The target is a transcriptional repressor from Bacteroidales.

Target sequence: MDEVEKILEEAGVKPTANRILLMREIIGAAHPFTLADMEQRLQPMDKSTIFRTLGTFLEHRLIHEVDTGGPAMLYCRCVCEQGHEHQHIHFTCTRCGQTFCIRNIDPSCLPRPDGFQVEQVNCVMKGLCPKCAGRG

Starting nanobody binder, numbered sequentially along the chain: QVQLVESGGGLVRPGGSLRLSCAASGSIDELNIAGWYRQAPGKQRELVARISYFGITKYADSVKGRFTISRDNAKNAVYLQMNSLKPEDTAVYYCNARLVFDENANYWGQGTQVTVSS

Predicted starting complex, target first:
Amino acid sequence: MDEVEKILEEAGVKPTANRILLMREIIGAAHPFTLADMEQRLQPMDKSTIFRTLGTFLEHRLIHEVDTGGPAMLYCRCVCEQGHEHQHIHFTCTRCGQTFCIRNIDPSCLPRPDGFQVEQVNCVMKGLCPKCAGRG
Amino acid sequence: QVQLVESGGGLVRPGGSLRLSCAASGSIDELNIAGWYRQAPGKQRELVARISYFGITKYADSVKGRFTISRDNAKNAVYLQMNSLKPEDTAVYYCNARLVFDENANYWGQGTQVTVSS
């Protein structure tokens, strides 16, 4: 069984051809992506099919939406344990505008304010990405 | 070619309710991120609520718990239920939306007046 098929089946998603193709591209993505990004990568799969498939993956918590305030919604692969998909860390580069999903930092370790009921944590870091910082 | 048509504004007493509607016409495309902004006289336009195609919502702090945004994707429509209205909610309310299949398109409605006064 392919790893992608296993990921889909464990989330309760029947592994149809289009779902496998999209999830494979999502797993390989280094950054949060837009619908347009996936349309470009998945030619000739039509944009409507991609969009509906993203909807299925959102419903089954395989991905989540990232609202940076920009013109398009970004999507990102969920690799967190169930029940914690609402806690996200993202880095937006102030030079190139690229948004990165920071997967090696666990947002569940952030302290919670006393007496507050926290429904969502959306952590966005801003600065220079490794490329824009001139790292060799 | 897409027109956002707003309805549901009006005059209401404090504590009352209104339901705003926004529907897209003149297009077979679907609304993606959509929402409501408002502008009171002498103030900058501010976000009230926005909703993604898939139902993820964001609210201004001043309206949380009182306003509810929802959508009906089959009708290409977005709704704002406004409860417990206050005089401070008096403003022109504008629908805003982007399209699923034309991500560069950003559409605004003409606005609907909401007036909360005794």

All structures here are computed models of the complex, and the binding outcomes drawn from them are predictions, not measurements.

The first candidate carries Phe54Tyr + Glu103Asp, and its predicted binding is much weaker than that of the parent sequence, meaning the best design so far. In the parent, Phe54 of CDR2 nestles among target Phe51, Gly55, Leu58 and Glu65, while Glu103 of CDR3 only grazes the target. An added hydroxyl may suit that largely nonpolar site poorly, but the candidate has no reliable pose and neither swap is tested alone.

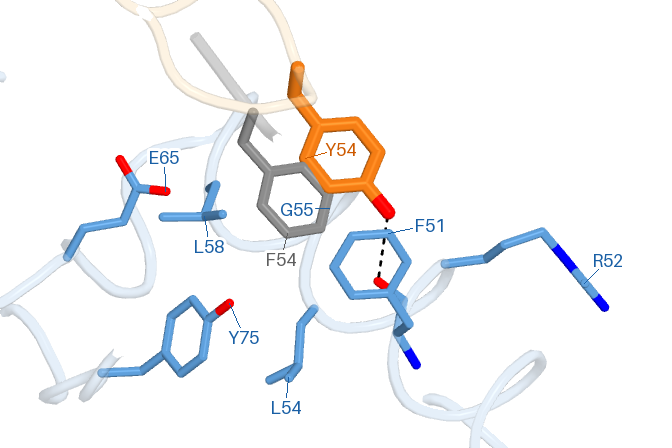
Phe54Tyr near target Phe51, Gly55, Leu58 and Glu65, with the old side chain gray, the new one orange and target residues blue. Each close-up shows one of several predicted models, with close polar atoms joined by dashes; a bond that most other predictions lack is treated as absent in the text.

Ser52Glu, in CDR2, is predicted to be very harmful. The parent's small serine hydrogen-bonds to target Glu65 and rests against target Met73. No dependable pose emerges for the candidate, but glutamate would plausibly crowd this spot and bring like charges together.

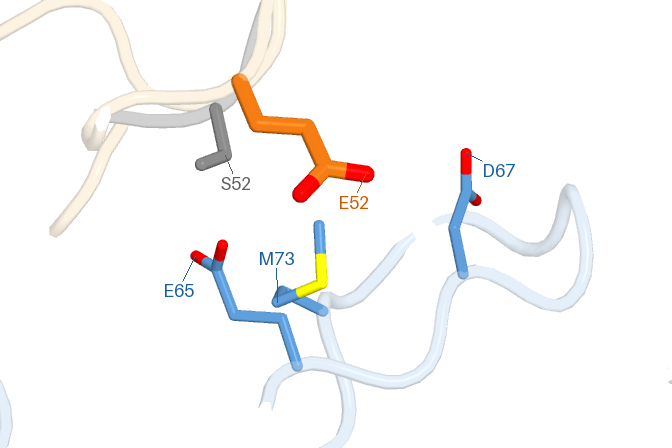
Ser52Glu beside target Glu65, Asp67 and Met73.

With Tyr53Trp + Arg98Phe, predicted binding is far weaker. Binder Tyr53 in CDR2 lies against target Phe51, and binder Arg98 in CDR3 both touches target Pro71 and hydrogen-bonds to its backbone. Phenylalanine's side chain cannot make that bond and tryptophan needs more room, though the modeled complex is too uncertain to show whether either matters.

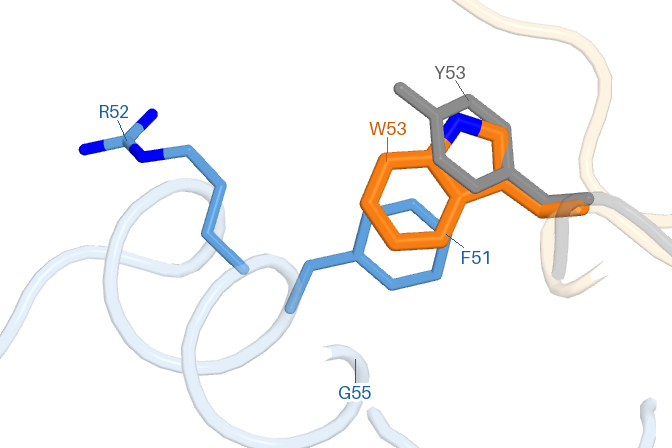
Tyr53Trp near target Phe51, Arg52 and Gly55, with the candidate overlaid on the parent's pose.

Phe54His + Val100Thr also weakens predicted binding greatly. Both original residues touch target Phe51, with Val100 reaching it from CDR3. The replacements are roughly similar in shape but more polar, so burying them probably costs more. Their own contacts cannot be placed with confidence.

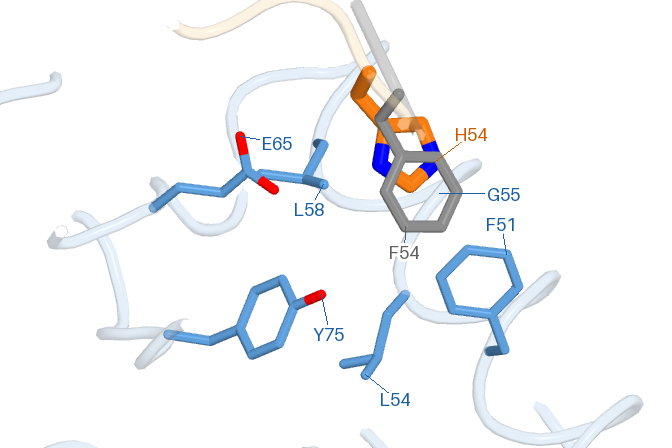
Phe54His among target Phe51, Leu58, Glu65 and Tyr75.

The triple swap Tyr53Gly + Phe54Leu + Phe101Tyr is predicted to be severely harmful. It removes both CDR2 rings that meet target Phe51 and adds a hydroxyl to the CDR3 ring lying along target Lys47 and Ser48. Lost aromatic packing is a reasonable suspect, although no settled pose supports that reading.

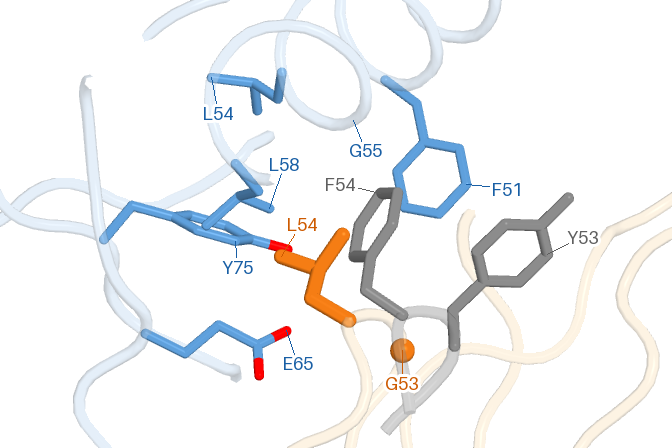
Phe54Leu and Tyr53Gly with target Phe51, Gly55, Leu58 and Glu65.

Predicted binding is much weaker for Ser52Ile + Ile56Val. In the parent sequence, both CDR2 positions meet target Glu65, serine through a hydrogen bond and isoleucine through packing. The candidate's placement is unresolved, but its result and that of Ser52Glu suggest that position 52 needs a small hydrogen-bond donor.

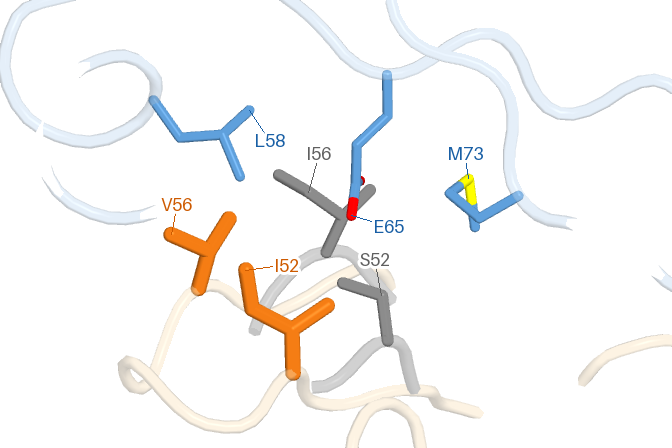
Ser52Ile + Ile56Val near target Leu58, Glu65 and Met73.

Tyr53Asn + Arg98Tyr is predicted to do considerable harm. Asparagine gives up the ring that meets target Phe51, while tyrosine puts a rigid ring where flexible arginine reaches the backbone of target Pro71. Either could explain why no convincing complex forms in the model.

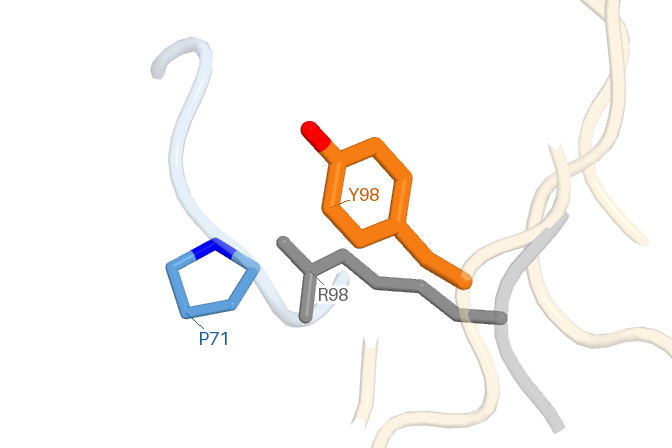
Arg98Tyr beside target Pro71, with the candidate superimposed on the parent's pose.

Arg98Lys alone gives weaker predicted binding. Lysine keeps the positive charge and the packing against target Pro71, but loses the hydrogen bond to its backbone. New bonds appear elsewhere, from the binder's Phe101 backbone to target Lys47 and from binder Glu103 to the backbones of target Leu35 and Ala36. The lost bond may outweigh them in this setting, and charge alone appears insufficient.

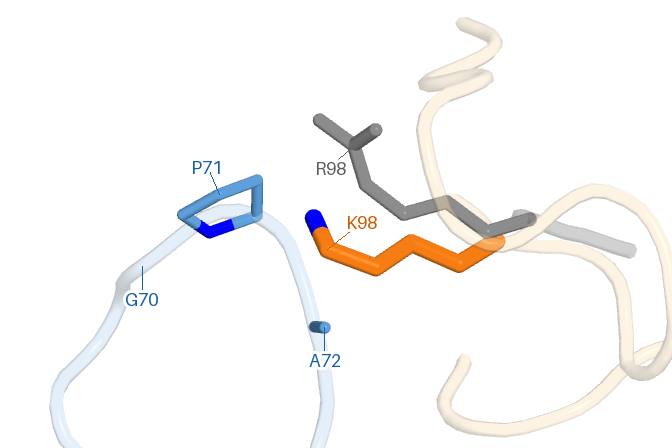
Arg98Lys next to target Gly70, Pro71 and Ala72.

For Ile33Val + Phe54Tyr + Phe101Gly, predicted binding is far weaker. The swaps shorten the CDR1 side chain touching target Met73, again add a hydroxyl at binder position 54, and delete the ring against target Lys47 and Ser48. Their effects cannot be separated, and the new contacts are uncertain.

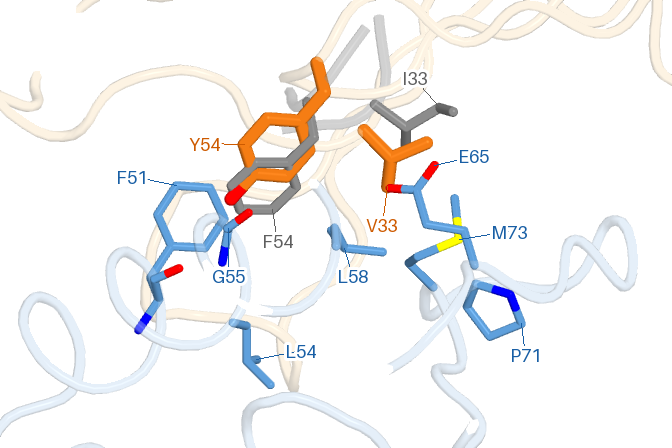
Phe54Tyr and Ile33Val with target Phe51, Leu58, Glu65 and Met73.

Glu30Gly + Tyr53Gly is predicted to be highly harmful, so the starting design remains the parent sequence. Binder Glu30 in CDR1 merely brushes target Phe51, whereas Tyr53 leans against it. Two glycines remove those contacts and may loosen the loops, which would fit the lack of a well-defined pose.

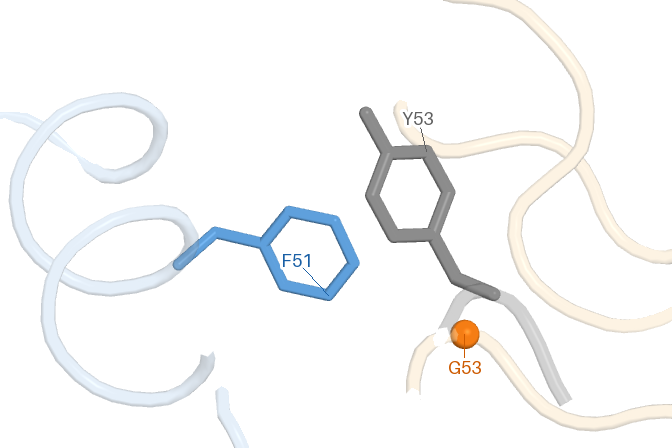
Tyr53Gly beside target Phe51, with the candidate placed on the parent's pose.

With Arg98Thr + Asn106Gln, predicted binding is stronger, and this candidate becomes the parent sequence. Threonine preserves both the packing and the backbone hydrogen bond at target Pro71, suggesting that position 98 needs no charge. Position 106, also in CDR3, has no lasting target contact before or after. Binder Glu103 now packs against target Leu35 and bonds to the Ala36 backbone, but the gain cannot be assigned to either swap.

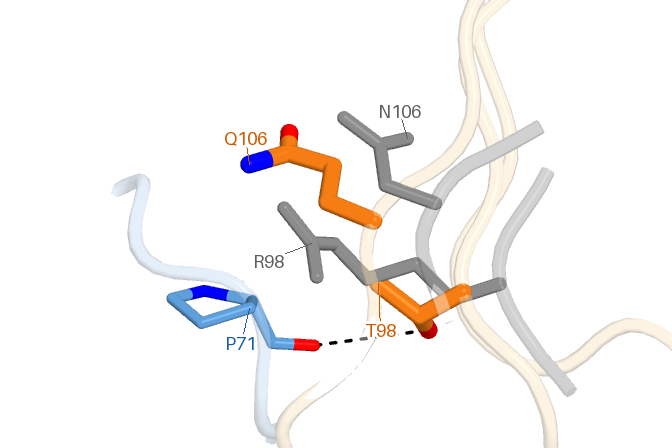
Arg98Thr + Asn106Gln with target Pro71.

Ile56Leu is predicted to be helpful and is carried forward. Leucine lies against target Glu65 as isoleucine does, but its different branching seems to adjust the neighboring fit. Binder Arg50 gains a hydrogen bond to the backbone of target Gly69, and binder Phe54 renews its contact with Glu65. Binder Thr98 loses its bond to target Pro71, so that bond appears dispensable here.

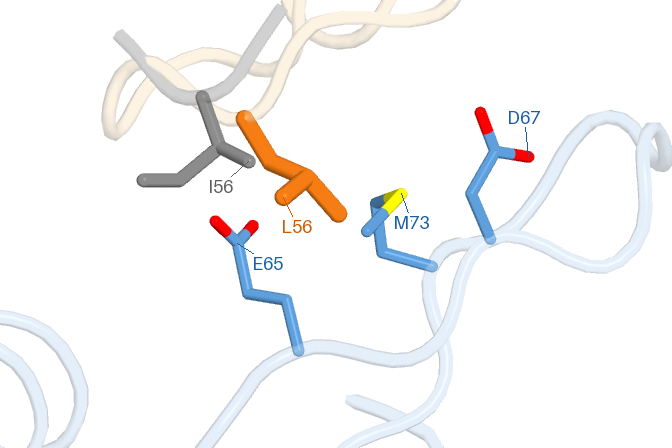
Ile56Leu near target Glu65, Asp67 and Met73.

Glu30Pro + Asn32Tyr + Glu103Ser strengthens predicted binding, and all three swaps enter the parent sequence. Where Asn32 of CDR1 only skims target Phe51, tyrosine packs against target Phe51 and Met73 and hydrogen-bonds to target Tyr75. A ring with a polar tip suits such a mixed surface. Binder position 30 makes no steady contact either way, and Ser103 trades packing on target Leu35 for a glancing touch of Lys47. Tyr32 offers the most visible explanation, but no candidate isolates it.

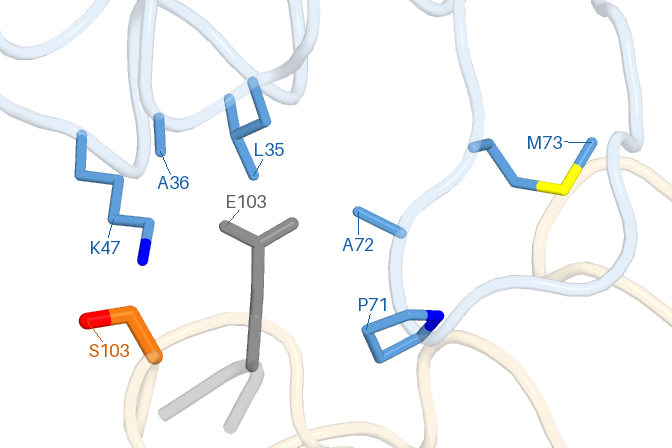
Glu103Ser with target Leu35, Ala36 and Lys47.

Arg50Gly + Thr98Met + Gln106Tyr makes predicted binding much weaker and is not kept. Arg50 in CDR2 forms a salt bridge with target Asp67 and hydrogen-bonds to the backbones of target Gly69 and Gly70, all of which glycine forfeits. Binder Ser52 also loses its packing against target Met73, while binder positions 98 and 106 stay in marginal contact with target Pro71. Losing the arginine's hold on this loop is a plausible cause, even though binder Lys58 forms a new salt bridge to Asp67.

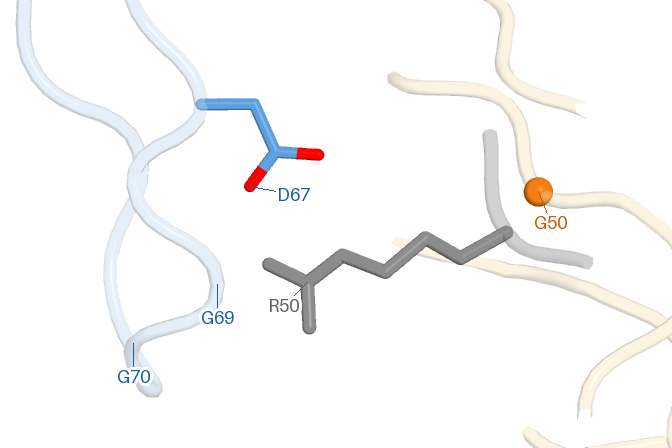
Arg50Gly beside target Asp67, Gly69 and Gly70.

Thr98Ala + Val100Asp + Phe101Asp is predicted to be very harmful, leaving the parent sequence unchanged. Both CDR3 aspartates form salt bridges with target Lys47, and Asp101 also contacts target Ala36 and Ala72. In exchange, the binder loses Val100's packing on target Phe51 and backbone bond to Lys47, along with Phe101's packing on target Lys47 and Ser48. The faint contact at binder position 98 disappears, as does the bond from Tyr32 to target Tyr75. The new charge pairs probably cannot repay the lost nonpolar contact and the cost of stripping water from carboxylates.

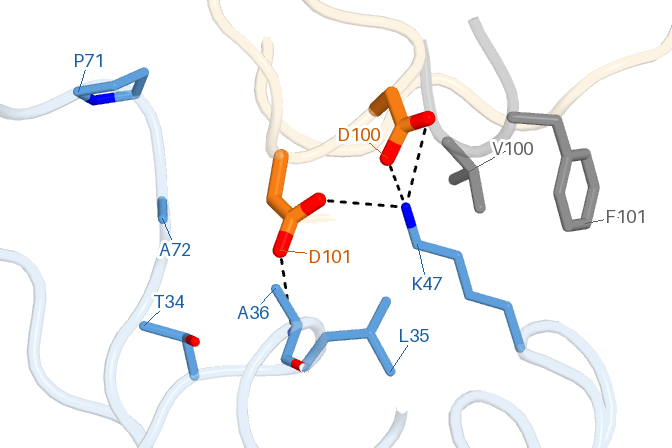
Val100Asp and Phe101Asp near target Ala36, Lys47 and Ala72, with the parent overlaid on the candidate's pose.

The best design overall carries Glu30Pro + Asn32Tyr + Ile56Leu + Arg98Thr + Glu103Ser + Asn106Gln. Its predicted binding is much stronger than that of the starting nanobody, and its interface is modeled with confidence.

Final sequence: QVQLVESGGGLVRPGGSLRLSCAASGSIDPLYIAGWYRQAPGKQRELVARISYFGLTKYADSVKGRFTISRDNAKNAVYLQMNSLKPEDTAVYYCNATLVFDSNAQYWGQGTQVTVSS

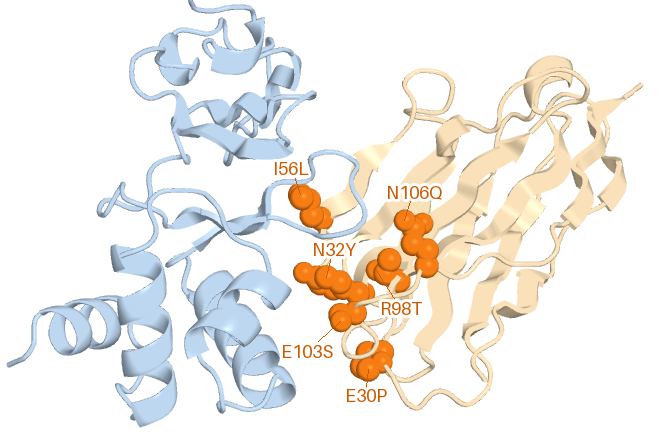
The whole final complex, with the target pale blue, the binder pale orange and the side chains that differ from the start as orange spheres.

The predictions favor a binder that surrounds target Phe51 with aromatic and nonpolar side chains: Tyr32, Tyr53, Phe54 and Val100. Binder Tyr32, Ile33 and Leu56 cover target Met73, and binder Phe101 lays a ring along target Lys47 and Ser48. The favored polar contacts are specific, pairing binder Arg50 with target Asp67 and the nearby glycine backbones, a small Ser52 with target Glu65, and the Tyr32 hydroxyl with target Tyr75. Leucine is preferred to isoleucine at binder position 56, and threonine serves at 98, where lysine is predicted to be weaker than arginine.

The predictions argue against a bulky or acidic residue at binder position 52. Less directly, because the swaps come in combinations, they also disfavor more polar rings at 54, removing the rings at 53 or 101, losing Arg50, and exchanging the nonpolar tip of CDR3 for acidic side chains.